Scientist: A lone tryptophan sits among the helices of this site, on a bacterial transcriptional regulator. The target is: MDEIAKTLAAIEDPKVIEDFLNSILTEKEVFDISSRWELVKYLDEGTPQRAIANDLGLSLCKITRGSKELQKNHSAFKIVLDFFKKL

Our 65-residue minibinder starts as: SMSTGEKIEEIDERMEALEEAVEDFREYAEKTGSENVMLIYGAFAFFAWVYIDNLRDLREELENS

This is the structural model for those sequences.
């Protein structure tokens, strides 16, 4: 785990990261991750849950669980969102 | 072949293992103090959450079948 983490942390080119993710993930997994990334962005923006459900085709249960994760102390969602906002 | 109960138990064990891995990685990332390692932890935890949430859906389908 340590060696993999250090290797990934040294990559700066998003194309290399994209190619790596596509090589280890199925098409369904890529779709699910992309859909959940959109969910996390909507939740951070304060989009009403029913609007998110209509746009992404997700159940309210999935959206509620995402909201709970976003609000946790030391939320991993906030870590990746903070980085995204600096781009 | 596995029974429905055995499939549910396997799913529960997998979810627990992933939750433990996320917590272990968080502890490691905090110890190093590296912003890049913390970011990789964040990405890992996010991917694990997507996977765990999908396992919850599968578990529910098995309970309702």
């Amino acid at each position: 785990m340590d060696e993999i983490a250090k290797t990934l942390a040294a990559i700066e080119d998003p194309k290399v990261i994209e190619d790596f993710l596509n090589s280890i993930l199925t098409e369904k997994e890529v779709f699910d991750i992309s859909s959940r990334w959109e969910l996390v962005k909507y939740l951070d923006e304060g989009t009403p849950q029913r609007a998110i459900a209509n746009d992404l085709g997700l159940s309210l249960c999935k959206i509620t669980r995402g909201s709970k994760e976003l609000q946790k102390n030391h939320s991993a969602f906030k870590i990746v969102l903070d980085f995204f906002k600096k781009l | 072949s596995m029974s429905t109960g055995e499939k549910i138990e396997e799913i529960d064990e997998r979810m627990e293992a992933l939750e433990e891995a996320v917590e272990d990685f968080r502890e490691y990332a905090e110890k190093t103090g590296s912003e890049n390692v913390m970011l990789i932890y964040g990405a890992f935890a996010f991917f694990a959450w997507v996977y765990i949430d999908n396992l919850r859906d599968l578990r529910e389908e098995l309970e309702n079948s």

Colleague: Every structure and binding effect here is computed, not measured. Each candidate mutates the incumbent, the best binder so far.

Scientist: Binder E19, in helix 1, has no steady target contact. Does E19->S weaken or strengthen the grip?

Colleague: Neither; the predicted grip is essentially unchanged. Serine makes no steady contact either, so the starting design stays.

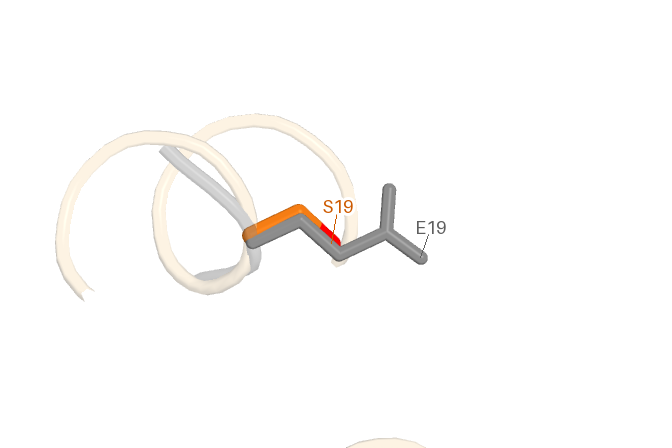
E19->S, with the old side chain gray and the new one orange; target residues, blue in other close-ups, are too distant to draw. Throughout, dashed lines are the polar contacts of just the one model drawn; the text counts only contacts that most of the models share.

Scientist: W49, in helix 2, packs against target R36, G66, E69 and F77. Would W49->N give a stronger or weaker binder?

Colleague: Comparable in the prediction, so it is not kept. Asparagine hydrogen-bonds to target R36 and E69 and still meets F77, perhaps compensating for the lost ring.

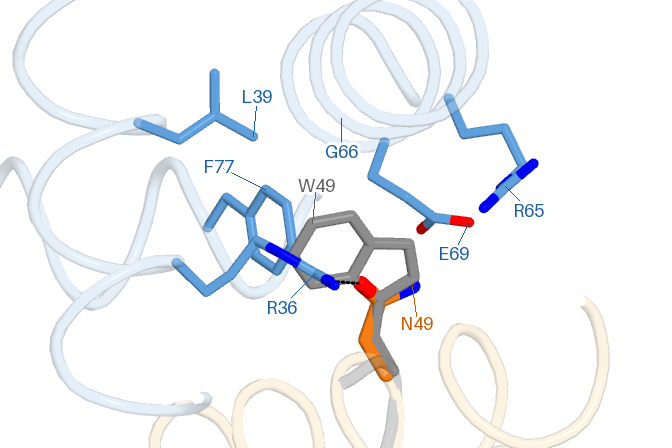
W49->N with target R36, G66, E69 and F77.

Scientist: Y28, in helix 1, rests on target D2. True or false: Y28->H costs binding.

Colleague: False; predicted binding is retained. Histidine hydrogen-bonds to D2, but without a gain the incumbent stays.

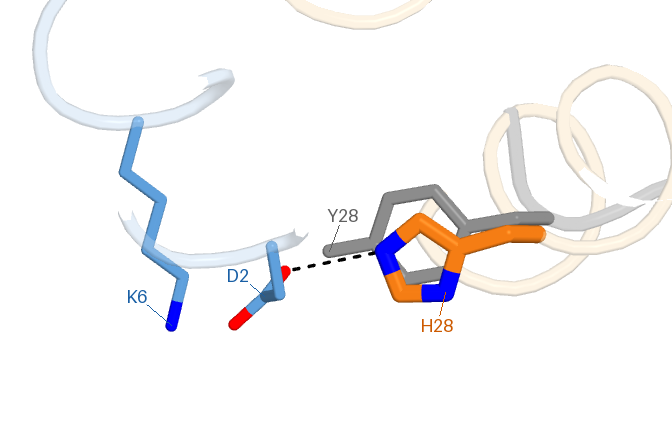
Y28->H with target D2 and K6.

Scientist: Binder M2 lies in a loop without steady target contact. What happens with M2->L?

Colleague: Binding is expected to stay put. Leucine also remains off the interface, and is not adopted.

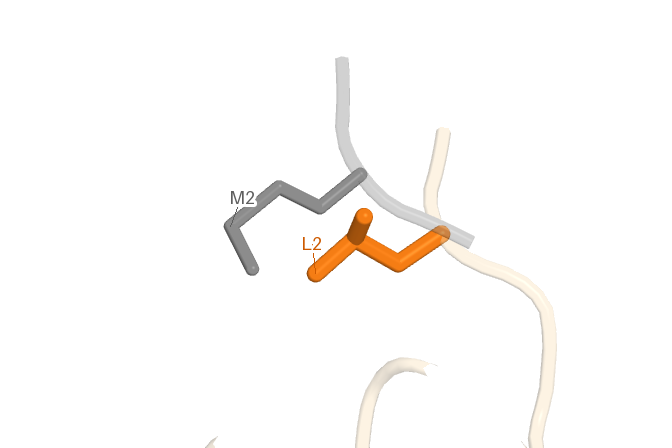
M2->L, with no target residue near enough to draw.

Scientist: Y28 meets target D2, E30 grazes target H74, and F47 packs against target L21 and I33. Would binding suffer with Y28->W, E30->L and F47->K?

Colleague: Yes, predicted binding suffers, and no reliable complex emerges. Placing lysine's charge against hydrophobic residues could be costly, but the mutations are not separated.

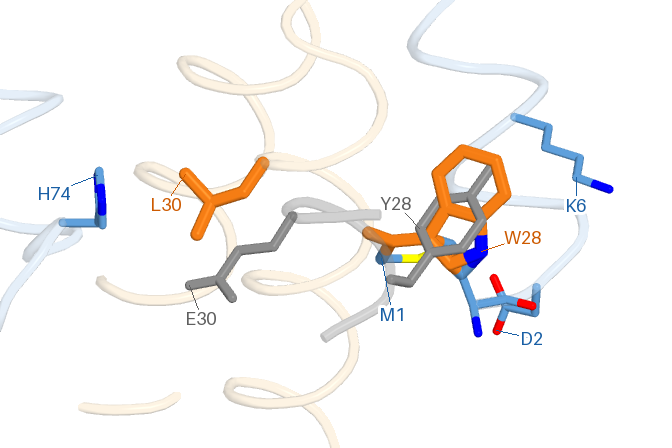
Y28->W and E30->L with target M1, D2, K6 and H74.

Scientist: D53, in helix 2, forms salt bridges with target R36, K62 and R65. Does D53->Q weaken or strengthen the grip?

Colleague: It weakens the predicted grip and leaves the pose uncertain. Neutral glutamine cannot form salt bridges, which this positive cluster probably needs.

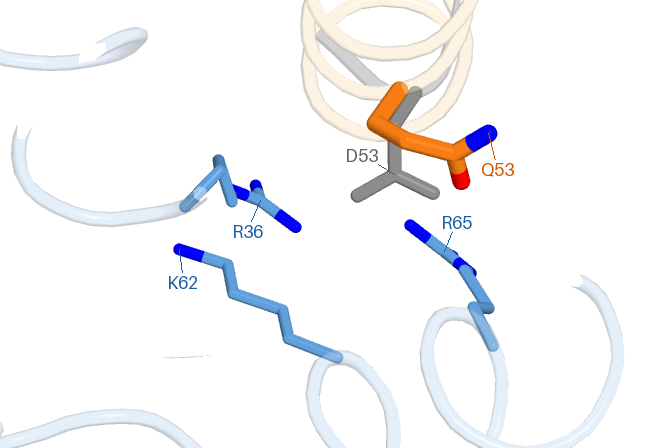
D53->Q with target R36, K62 and R65.

Scientist: D24 has no steady partner, Y28 touches target D2, and E35 pairs with target K86. Stronger or weaker with D24->E, Y28->F and E35->R?

Colleague: Neither, by prediction, so the incumbent stands. E24 remains unengaged, F28 still meets D2, and R35 trades the salt bridge for packing on target F83. That bridge seems dispensable here.

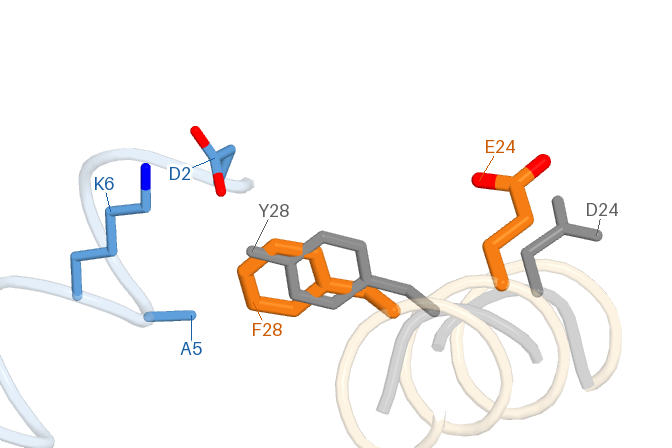
Y28->F and D24->E with target D2, A5 and K6.

Scientist: Y41, in helix 2, lies against target A76 and I79. True or false: Y41->F costs binding.

Colleague: False; modelled binding holds, with no gain to keep. Phenylalanine still reaches I79, suggesting the hydroxyl adds little.

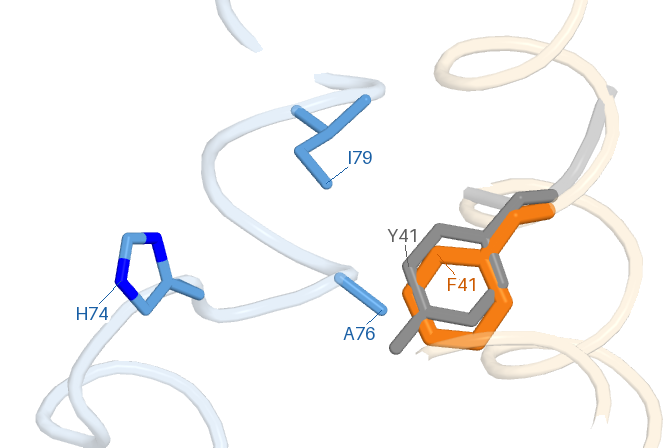
Y41->F with target H74, A76 and I79.

Scientist: F46, in helix 2, nestles against target R36, F77 and that tryptophan, W37. What happens with F46->Q?

Colleague: Predicted binding goes down, with no dependable pose. A polar amide is probably a poor substitute for a ring in this largely hydrophobic pocket.

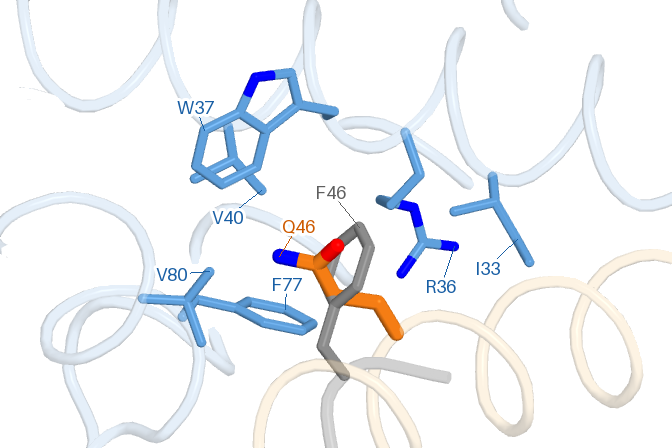
F46->Q with target I33, R36, W37, V40, F77 and V80.

Scientist: Binder L39, in helix 2, packs against target F83. Would binding suffer with L39->G?

Colleague: No, predicted binding improves greatly, making this the incumbent. Glycine only brushes F83, while binder F25 gains target M1 and binder N54 hydrogen-bonds to target K62. Glycine usually destabilizes helices, but removing leucine may relieve crowding and let this one settle better.

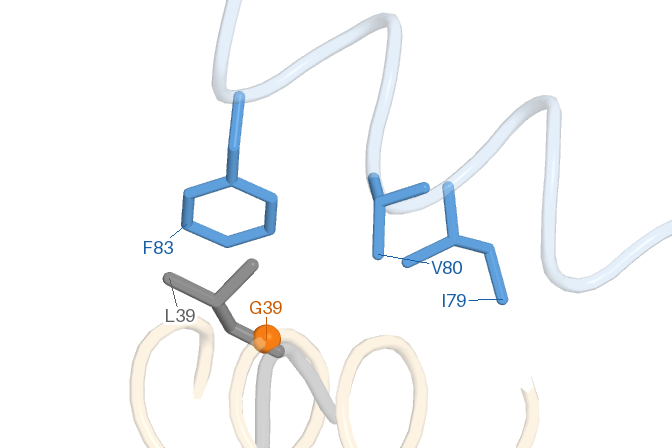
L39->G with target I79, V80 and F83.

Scientist: F25, in helix 1, now covers target M1 and A5. Does F25->Q weaken or strengthen the grip?

Colleague: Neither, in the prediction, so it is not carried forward. Glutamine merely skims target M1, D2 and A5, suggesting the ring contributes little.

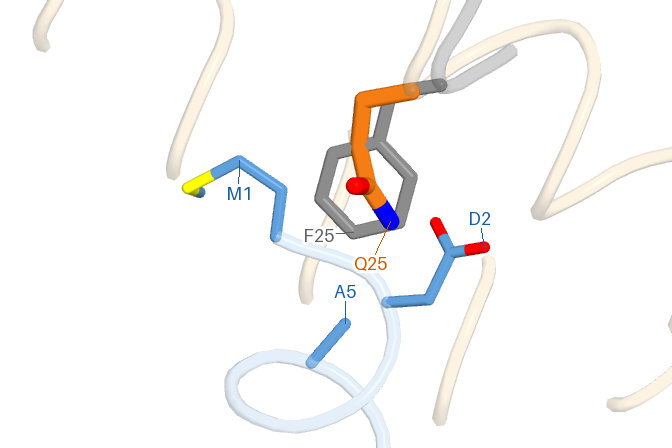
F25->Q with target M1, D2 and A5.

Scientist: Y28 now hydrogen-bonds to target D2, N36 grazes target A9, and F47 contacts target L21 and I33. Stronger or weaker with Y28->F, N36->R and F47->I?

Colleague: Stronger, as predicted binding goes, and all three enter the incumbent. F28 packs against target D2 and A5, and I47 keeps I33. The binder's new R36 hydrogen-bonds to the backbone of target A9 and I11. Arginine's reach may help, but no mutation earns the credit alone.

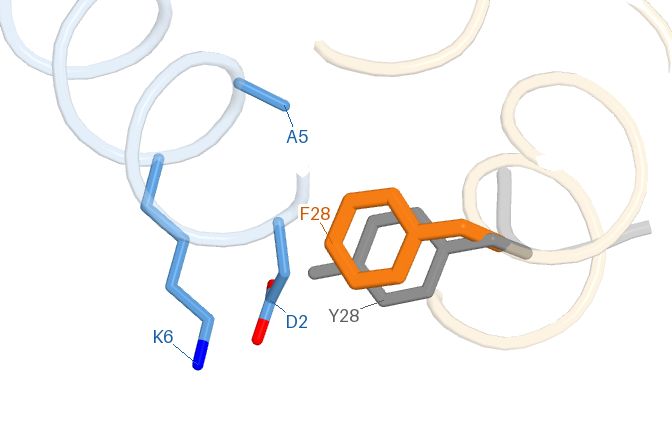
Y28->F with target D2, A5 and K6.

Scientist: M38 touches target I79; F46 meets target R36, W37, V40 and F77; W49 spans target R36, G66, E69 and F77. True or false: M38->E, F46->Y and W49->F cost binding.

Colleague: True, much predicted binding is lost. E38 hardly reaches I79, and F49 keeps only E69 and F77. Y46 hydrogen-bonds to the backbone of target I33 and W37. Burying its hydroxyl or putting charge beside I79 might hurt, but the blame cannot be assigned.

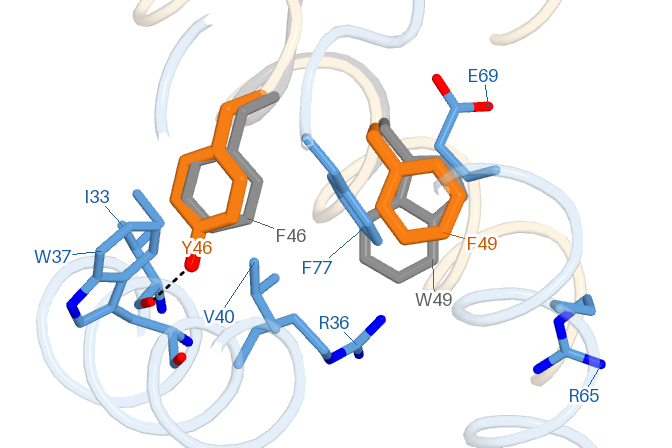
F46->Y and W49->F with target I33, R36, W37, V40, R65, E69 and F77.

Scientist: F28 contacts target D2 and A5, F46 occupies the pocket by target W37, and D53 pairs with target R36 and R65. What happens with F28->L, F46->L and D53->F?

Colleague: Predicted binding drops sharply, and the pose is unreliable. Losing both the pocket's ring and the acid is a plausible cause, given the earlier single mutations there.

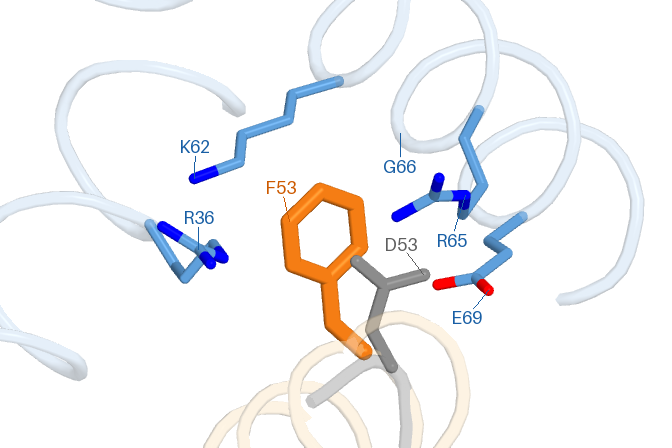
D53->F with target R36, K62, R65, G66 and E69.

Scientist: G42, in helix 2, lies close to target A76, I79 and V80. I47 meets target I33, and D57 pairs with target K62 and R65. Would binding suffer with G42->D, I47->M and D57->E?

Colleague: Yes, severely in the prediction, with no trustworthy complex. Aspartate may be forcing a charge into a tight hydrophobic space, though the other mutations could contribute.

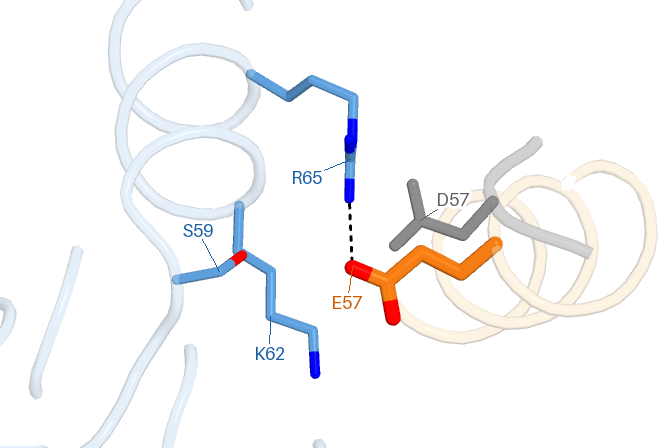
D57->E with target S59, K62 and R65.

Scientist: F25 covers target M1 and A5, E35 engages target F83 and K86, and Y51 hydrogen-bonds to target E29. Do F25->G, E35->K and Y51->I weaken or strengthen the grip?

Colleague: They weaken the predicted grip. G25 and I51 have no steady contacts, and K35 only brushes F83. Earlier substitutions at 25 and 35 were tolerated, so losing Y51 is a suspect, as is a glycine loosening helix 1.

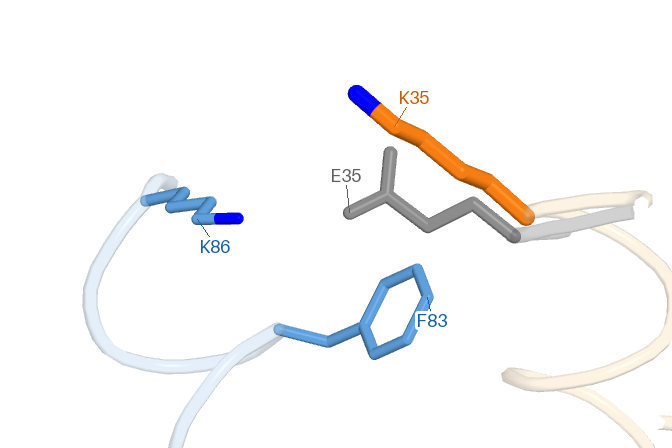
E35->K with target F83 and K86.

Scientist: G42 makes only faint contact with target A76, I79 and V80. Stronger or weaker with G42->M?

Colleague: Weaker, by prediction. Methionine packs against A76 and I79, but binder F25 and F28 lose target A5, and F28 also loses D2. The added bulk probably shifts the binder out of its fit.

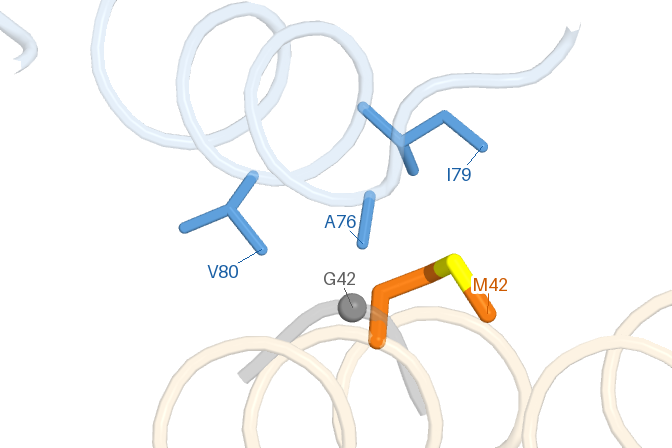
G42->M with target A76, I79 and V80.

Scientist: F28 still rests on target D2 and A5. True or false: F28->L alone costs binding.

Colleague: False; it gains predicted binding and becomes the incumbent. Leucine has no steady target contact, while binder R26, M38 and I40 gain packing on target H74, F83 and A5, respectively. Other contacts are lost, so the gain has no clear explanation. It does suggest that F46->L, D53->F or both drove the earlier triple's decline.

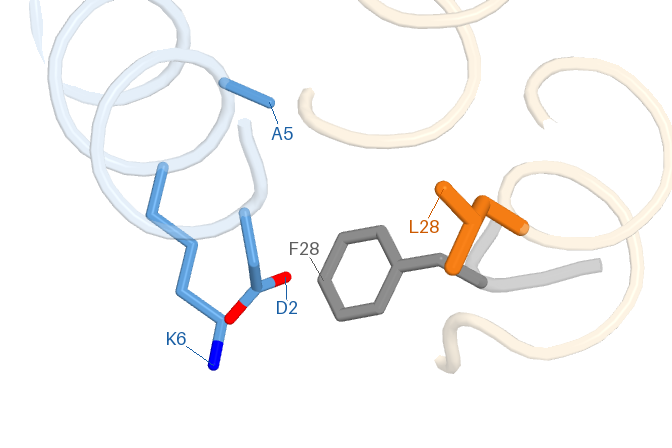
F28->L with target D2, A5 and K6.

Scientist: Which design is best overall?

Colleague: That one, predicted to bind far better than the start, with a confidently modelled interface. It carries Y28->L, N36->R, L39->G and F47->I: SMSTGEKIEEIDERMEALEEAVEDFRELAEKTGSERVMGIYGAFAFIAWVYIDNLRDLREELENS

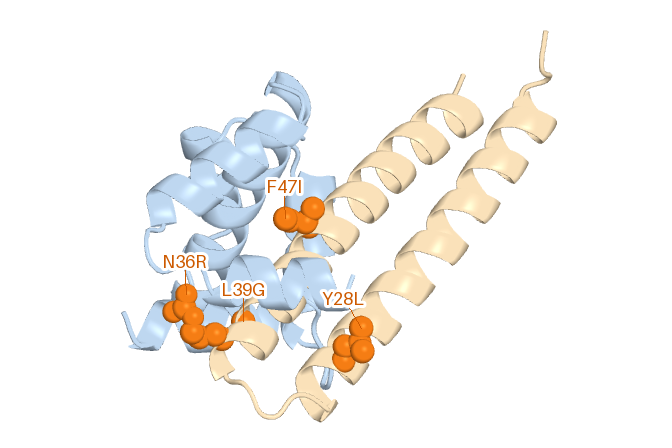
The final complex, with the target pale blue, the binder pale orange and the mutated side chains as orange spheres.

Scientist: So what does this target want from a binder?

Colleague: The predictions favor an interface carried mainly by helix 2. Keep phenylalanine at binder position 46, against target W37 and F77, and aspartate at 53, facing target R36 and R65, with D57 pairing nearby with target K62 and R65. Hydrophobic residues at binder 40, 47 and 50 cover target L8, A9 and I33. Binder R36 and Y51 add hydrogen bonds, though neither is tested alone.

They also favor leaving room: glycine at 39 and 42, beside target I79, V80 and F83, and leucine over phenylalanine at 28. Positions 25 and 49 each tolerate a polar amide. Avoid a polar replacement at 46, loss of the charge at 53, and bulk at 42, even when it adds contacts.